# Mutations in a minibinder against immunity protein Imm1

Target, bacterial immunity protein Imm1: MGNWVERREFVPVSEPPAEMPEGIRIKYYSHGKTQELTADSLKRVLKKLRRGDWGDIYLADDPDMEDSYMQLESGKGLYALQYVKNVGVAGEETWWSTYDPDYLGSDEETDIDASDGQSIIFREYTTSDKETVMTAIEYFIHTGKLWDGIPWMKNWNEWVEE

Starting binder: DEAEEFIDALEELYREDGDLRDIAMAVSVFLESTDDDDDIREFLELLSERFGRRGNGYFFRYLQRLVQKFEERR

Predicted starting complex, target first:
């Protein structure tokens, strides 16, 4: 007999690089439809996100986003950002998320509705710090890595036998 | 296989229904009607394979939480 158990680790904030790296490591974004990231589209994408014209986006180096992706959902001053690896592989899928320390362990939900209402998002996955979220997104596009300047919560599910 | 039949039905409901609460209710009902640990294990695996790949990661996290909360109460 066994059950699924959610596991968590908190990644400490560390000193991020002083300058934003150049280049584009993450080749694709999706805001309803998957498109390539280029120097020009990167500028437009970041502008849309910072203005609040877009409240959601997926980012990946694979156009089908089957291995890993970064996902933003945002609205009403709240931002939920996660990076997911081993997508769809039960017991190996891992996600690093923004979090609100005041809501850890709470099942309280948000009113975020950016993905056409197709997401229900726990408040614990959110932050109100827009600028660090936008920096983390930009860093991820350039590097394919998580930005060290934001506190991440690493989560995974484990099957536990009795 | 009851878990596979349910996932097929759930995918159809998800595609047709704009109300995610109906999806969550259906999952809750399935979990309450199932006593078999193998079916519950298989159900979460199928959720990962079929819903995780659709790029709706936060809703998938919500469904995973429902399964875990149900298991805690057993």

All structures and binding effects described here were computed, not measured.

## Helix 4 and the target's strands

The first design changed binder Tyr58 to Glu and Gln64 to Glu, and the predicted verdict was a large loss. Tyr58 had rested against target Gln71, Glu73, Ala80, Gln82, Ile121 and Tyr125 and hydrogen-bonded to the backbone of Ala80 and Leu81, whereas Gln64 had only grazed the target. No reliable pose emerged, plausibly because a carboxylate near target Glu73 was a poor substitute for the ring.

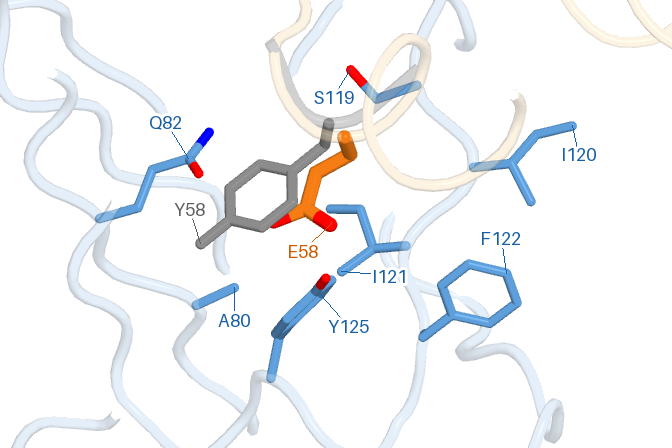
Tyr58 to Glu, overlaid on the earlier pose, with the old side chain gray, the new one orange and target residues, including Ala80, Gln82 and Ile121, blue. Throughout, dashed lines are the polar contacts of just the one model drawn; the text follows the consensus of the predictions, so the two can differ.

With Phe60 to Gln and Arg61 to Asp in the binder, the modeled complex weakened and its pose became uncertain. Phe60 had made little contact, but Arg61 had paired with target Glu93 and lain against Trp95, so an aspartate may have turned attraction into repulsion.

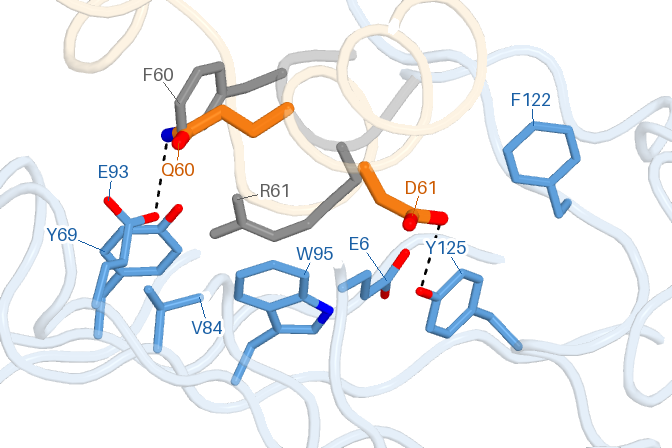
Phe60 to Gln and Arg61 to Asp, near target Glu93 and Trp95.

The next design combined binder Leu20 to Tyr with Tyr58 to Asn and was predicted to impair binding severely, leaving no dependable pose. Leu20 had touched target Gln118, Ser119 and Ile120. Extra bulk there may have hurt, and asparagine was probably too small to replace the ring at 58.

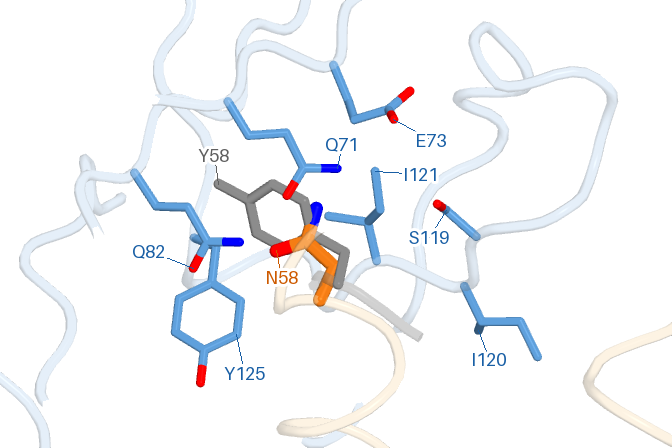
Tyr58 to Asn, overlaid on the earlier pose, among target Gln71, Glu73 and Ile121.

Asp37 to Glu and Gly57 to Pro, placed in the best design so far, shifted predicted binding very unfavorably. Asp37 had contacted target Met1, and Gly57 had skimmed target Tyr58, Tyr69, Gln71 and Gln82. The binder could not be placed reliably, perhaps because proline crowded this surface or constrained the backbone.

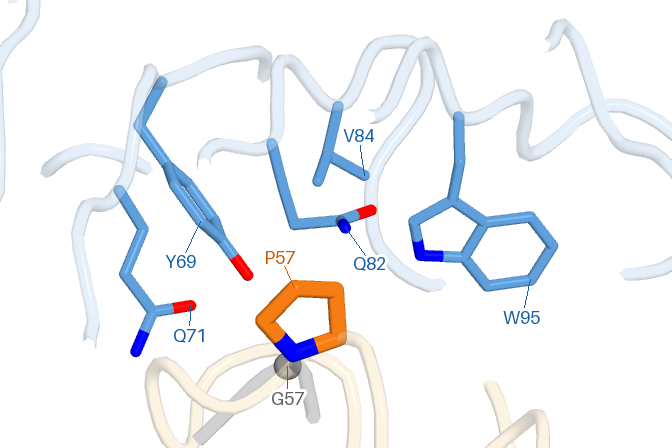
Gly57 to Pro, facing target Tyr69, Gln71 and Gln82.

## Contacts along helices 3 and 4

For binder Glu49 to Asp and Arg74 to Ile, the computed verdict was unfavorable. Glu49 had only brushed target Gly88, and neither Arg74 nor the new residues held a lasting contact, so local contacts did not explain the result. The pose moved, and despite some new contacts, binder Leu20 lost target Ser119 and Ile120, and binder Arg41 lost target Trp159.

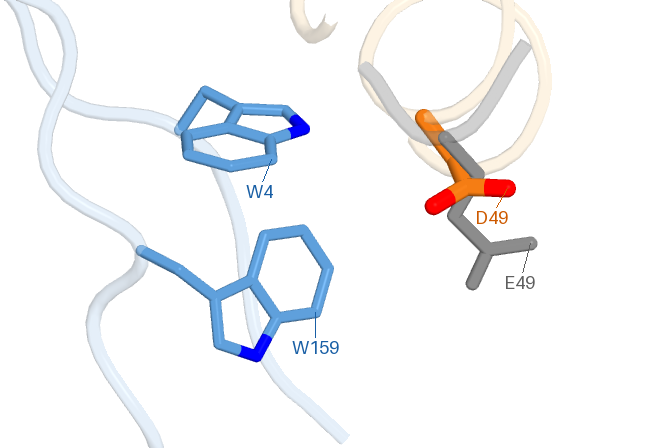
Glu49 to Asp, with the old binder overlaid on the new pose and target Trp4 and Trp159 drawn.

Binder Tyr58 to Gly and Arg65 to Leu were assessed together and gave a large predicted loss, with no trustworthy pose. Arg65 had formed salt bridges with target Glu6, Asp107 and Glu124, leaned on Phe122 and hydrogen-bonded to Tyr125. Losing its charge, the ring at 58 or both could have been responsible.

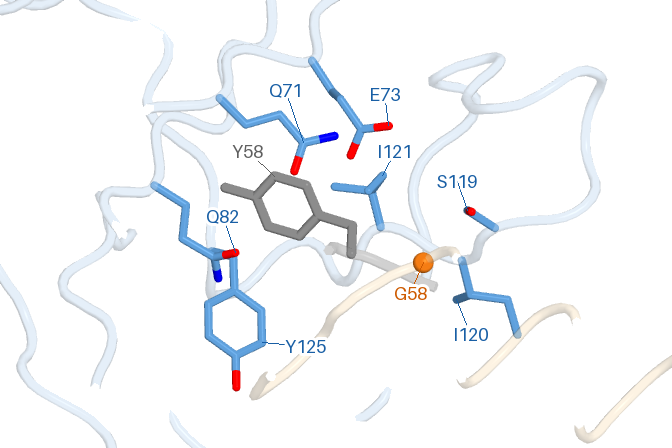
Tyr58 to Gly, among target Gln71, Gln82 and Tyr125.

Owing to binder Arg65 to Tyr and Glu71 to Asn, the modeled complex weakened, and its geometry was unresolved. Tyrosine could not supply the arginine's salt bridges, while the shorter asparagine may have given up the contacts of Glu71 with target Asn3 and Trp4, including a hydrogen bond to the Trp4 backbone.

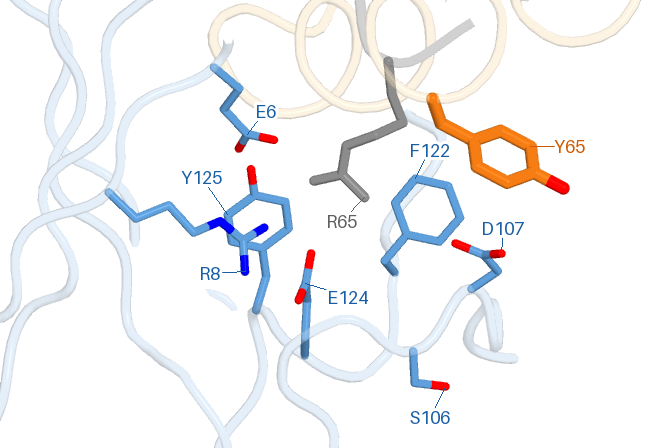
Arg65 to Tyr, near target Glu6, Asp107 and Glu124.

Modeled next were binder Arg41 to Met and Arg74 to Thr, which appeared to impair binding and left the pose in doubt. Arg41 had lain against target Trp159 and paired with Glu161. Because Arg74 had no stable partner, loss of that salt bridge was the likelier cause.

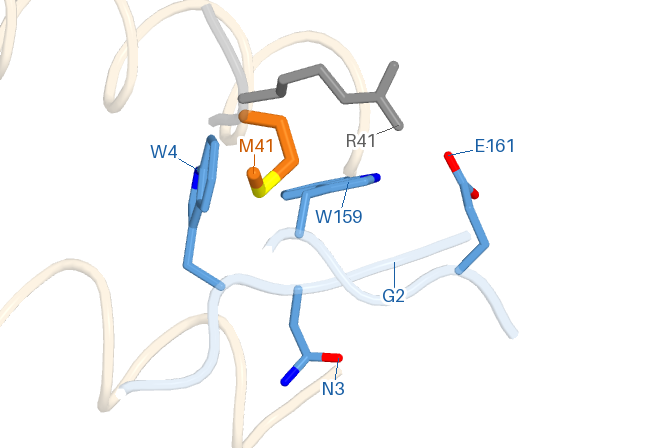
Arg41 to Met, overlaid on the earlier pose, beside target Trp159 and Glu161.

Asp19 to Lys and Leu44 to Met, placed in the still unchanged starting binder, shifted predicted binding very favorably, and both were carried forward. Position 19 made no lasting contact in either form, and Met44 sat against target Trp4 as leucine had. Elsewhere, binder Arg61 gained a hydrogen bond to target Gln82, and binder Tyr62 gained packing against target Glu109. Flexible methionine may have fitted the indole better, or lysine may have suited the acidic target at a distance; the two effects were not separated.

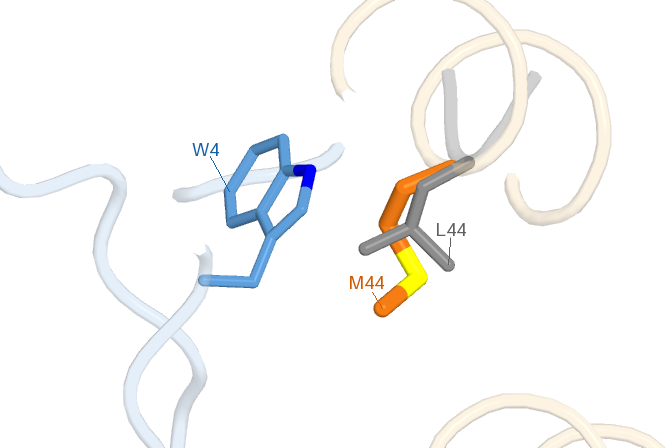
Leu44 to Met, against target Trp4.

## Helix 2, helix 4 and the loop preceding helix 4

For binder Leu20 to Arg, Glu45 to Asp and Gln68 to Lys, the predicted verdict was unfavorable. Arg20 gained a backbone hydrogen bond to target Gln118 but lost Ser119, and Asp45 kept the contact with target Ala90. Lys68 formed a salt bridge with target Glu6 but gave up Trp4 and a hydrogen bond to Asn157. Binder Tyr14 also lost its bond to target Gln118, and the gains apparently did not compensate.

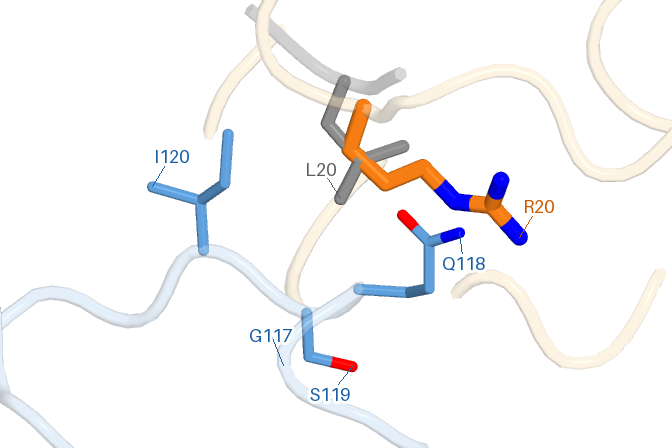
Leu20 to Arg, beside target Gln118, Ser119 and Ile120.

Binder Arg21 to Lys and Arg65 to Ile were evaluated next, with a large loss as the computed verdict and no credible pose. Arg21 had paired with target Glu109 and touched Ile120. Lysine preserved that charge, so an uncharged isoleucine facing target Asp107 and Glu124 was the more probable cause.

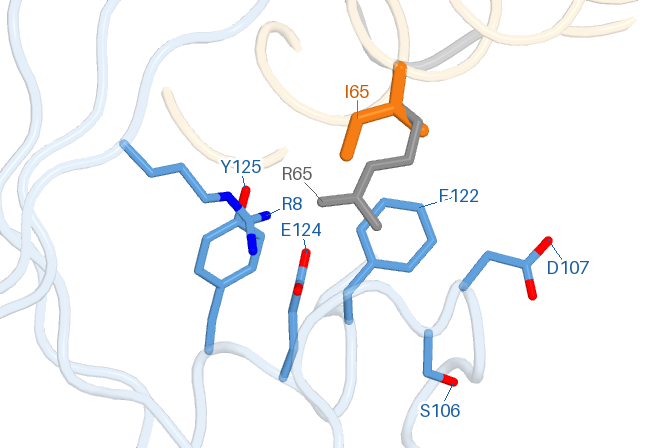
Arg65 to Ile, near target Asp107, Phe122 and Glu124.

With binder Gly55 to Lys and Gln68 to Val, the modeled complex strengthened, making this the best design so far. Lys55 kept glycine's backbone hydrogen bond to target Tyr58, added packing against Ser30, Tyr58 and Met65, and hydrogen-bonded to Thr34. The backbones of binder Asn56 and Gly57 also bonded to target Tyr58. Val68 stayed against target Trp4 and Glu6 but lost the bond to Asn157. A better-anchored loop may have outweighed that loss, although neither mutation was tested alone.

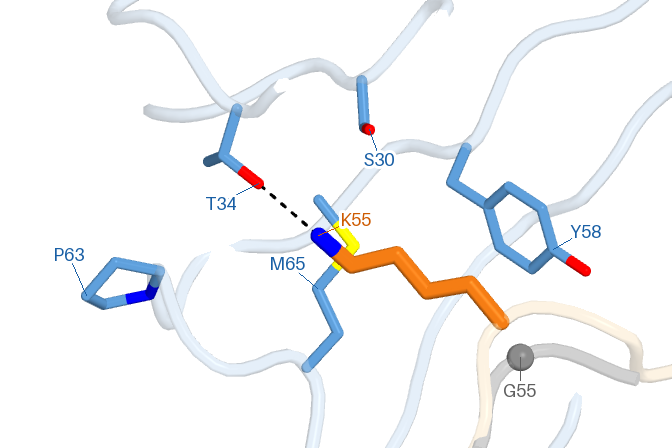
Gly55 to Lys, among target Ser30, Thr34, Tyr58 and Met65.

The following design carried binder Arg21 to Lys, Arg54 to Gly and Arg65 to Lys, and it left predicted binding about the same and was not kept. Lys21 reproduced the arginine's contacts, and position 54 remained without a stable partner. Lys65 retained salt bridges with target Glu6 and Glu124 while losing Asp107 and the hydrogen bonds to Ser106 and Tyr125. Positive charge thus seemed to matter more than arginine itself.

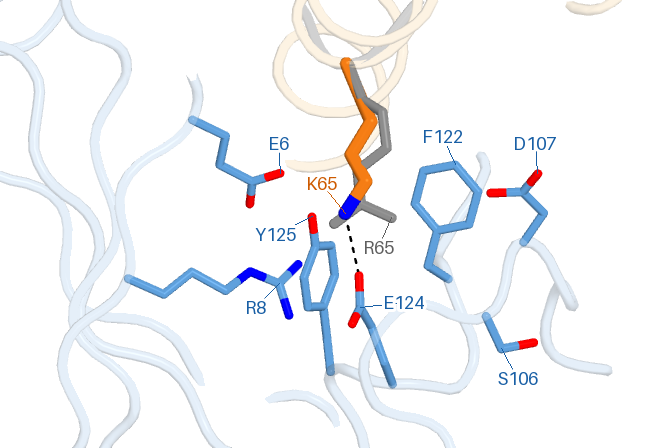
Arg65 to Lys, near target Glu6, Asp107 and Glu124.

## The target's loops

Ser48 to Glu and Arg54 to Gly, introduced into the best design so far, shifted computed binding unfavorably. Ser48 had fitted against target Gly88 and Ala90. Glu48 bonded to the backbone of target Gly91 but left Gly88 and approached the like charge of Glu93. Gly54 made only glancing contact, and binder Glu49 lost its backbone bond to target Gly88. Since Gly54 had been tolerated in the preceding design, glutamate's size and charge were the likelier problem.

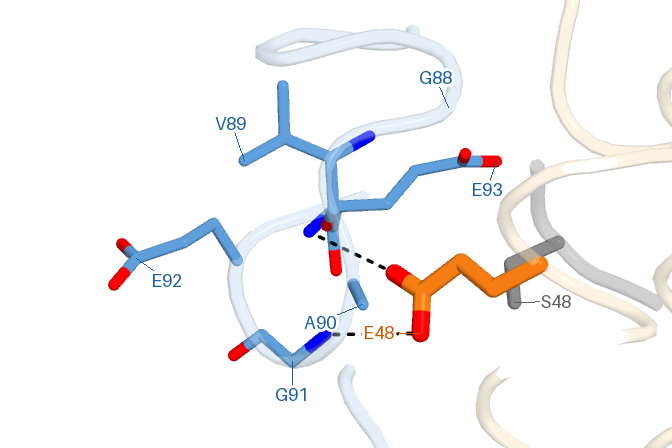
Ser48 to Glu, beside target Gly88, Ala90, Gly91 and Glu93.

For binder Leu20 to Val and Glu72 to Asn, the predicted verdict was neutral, and neither was retained. Val20 held target Gln118 and Ile120 without Ser119, suggesting that this last contact was dispensable. Asn72 grazed target Asn3 and Trp4, where glutamate had made no lasting contact.

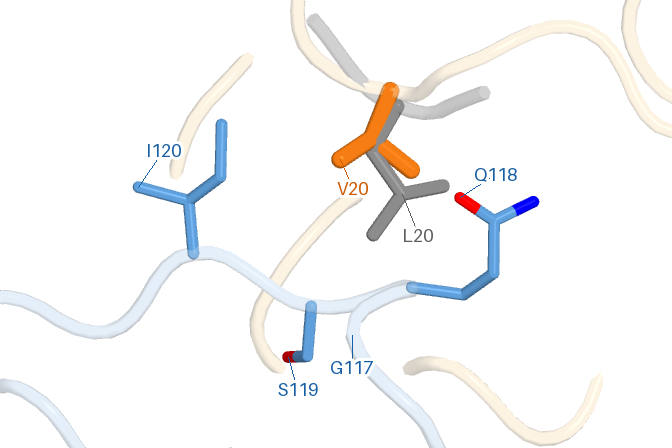
Leu20 to Val, beside target Gln118, Ser119 and Ile120.

Binder Arg54 to Gly, Gln64 to Lys and Arg65 to Lys were assessed together; the verdict was a predicted gain, and all were kept. Gln64 had by then been hydrogen-bonding to target Glu93 and Asn157. Lys64 instead formed a salt bridge with Glu93 while remaining against target Trp95. Gly54 hardly met the target, Lys65 again paired with target Glu6 and Glu124, and binder Lys55 lost target Met65 and its backbone bond to target Tyr58. Gly54 and Lys65 had been neutral alongside Lys21, which pointed to Lys64 without isolating it.

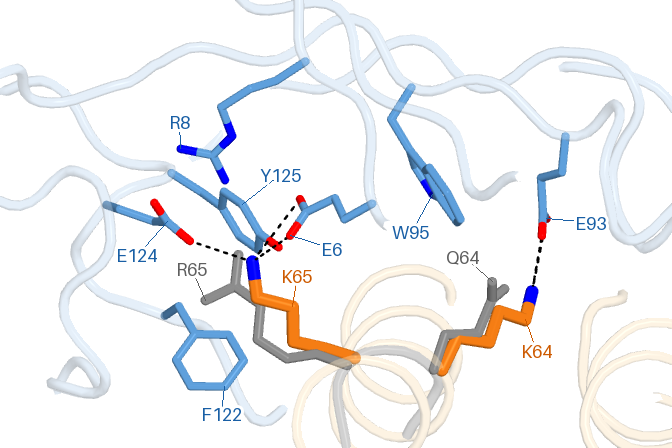
Gln64 to Lys and Arg65 to Lys, near target Glu6, Glu93, Trp95 and Glu124.

## The whole interface

The best design overall was predicted, with a confident interface, to bind far better than the start. It carried Asp19 to Lys, Leu44 to Met, Arg54 to Gly, Gly55 to Lys, Gln64 to Lys, Arg65 to Lys and Gln68 to Val.

Final binder: DEAEEFIDALEELYREDGKLRDIAMAVSVFLESTDDDDDIREFMELLSERFGRGKNGYFFRYLKKLVVKFEERR

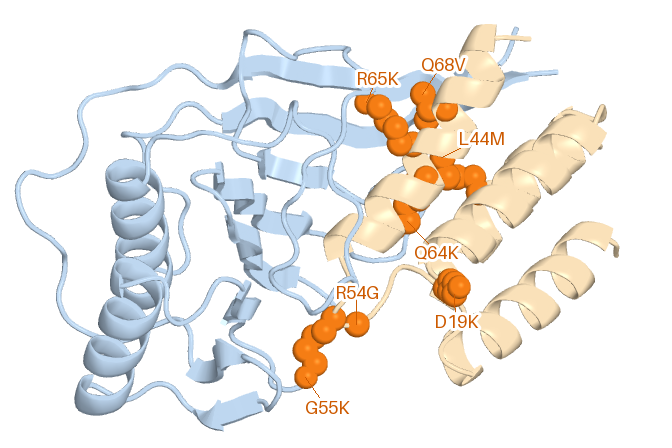
The final complex, with the target pale blue, the binder pale orange and the mutated side chains as orange spheres.

The predictions favored a binder anchored by helix 4, with a tyrosine at 58 that both packed against the target's strands and bonded to their backbone. They favored positive side chains opposite the target's acidic residues: binder position 21 at Glu109, 41 at Glu161, 64 at Glu93 and 65 at Glu6 and Glu124. Arginine or lysine served at 21 and 65, and arginine at 61 supplied hydrogen bonds and packing against target Trp95. Methionine at 44 against target Trp4, and lysine at 55 reaching target Ser30 and Thr34, each belonged to a favorable pair of mutations.

The predictions disfavored designs that replaced binder Tyr58, removed the positive charge at 41, 61 or 65, put proline at 57, or brought a glutamate at 48 close to target Glu93. Because every design combined mutations, these preferences for individual positions remained inferences.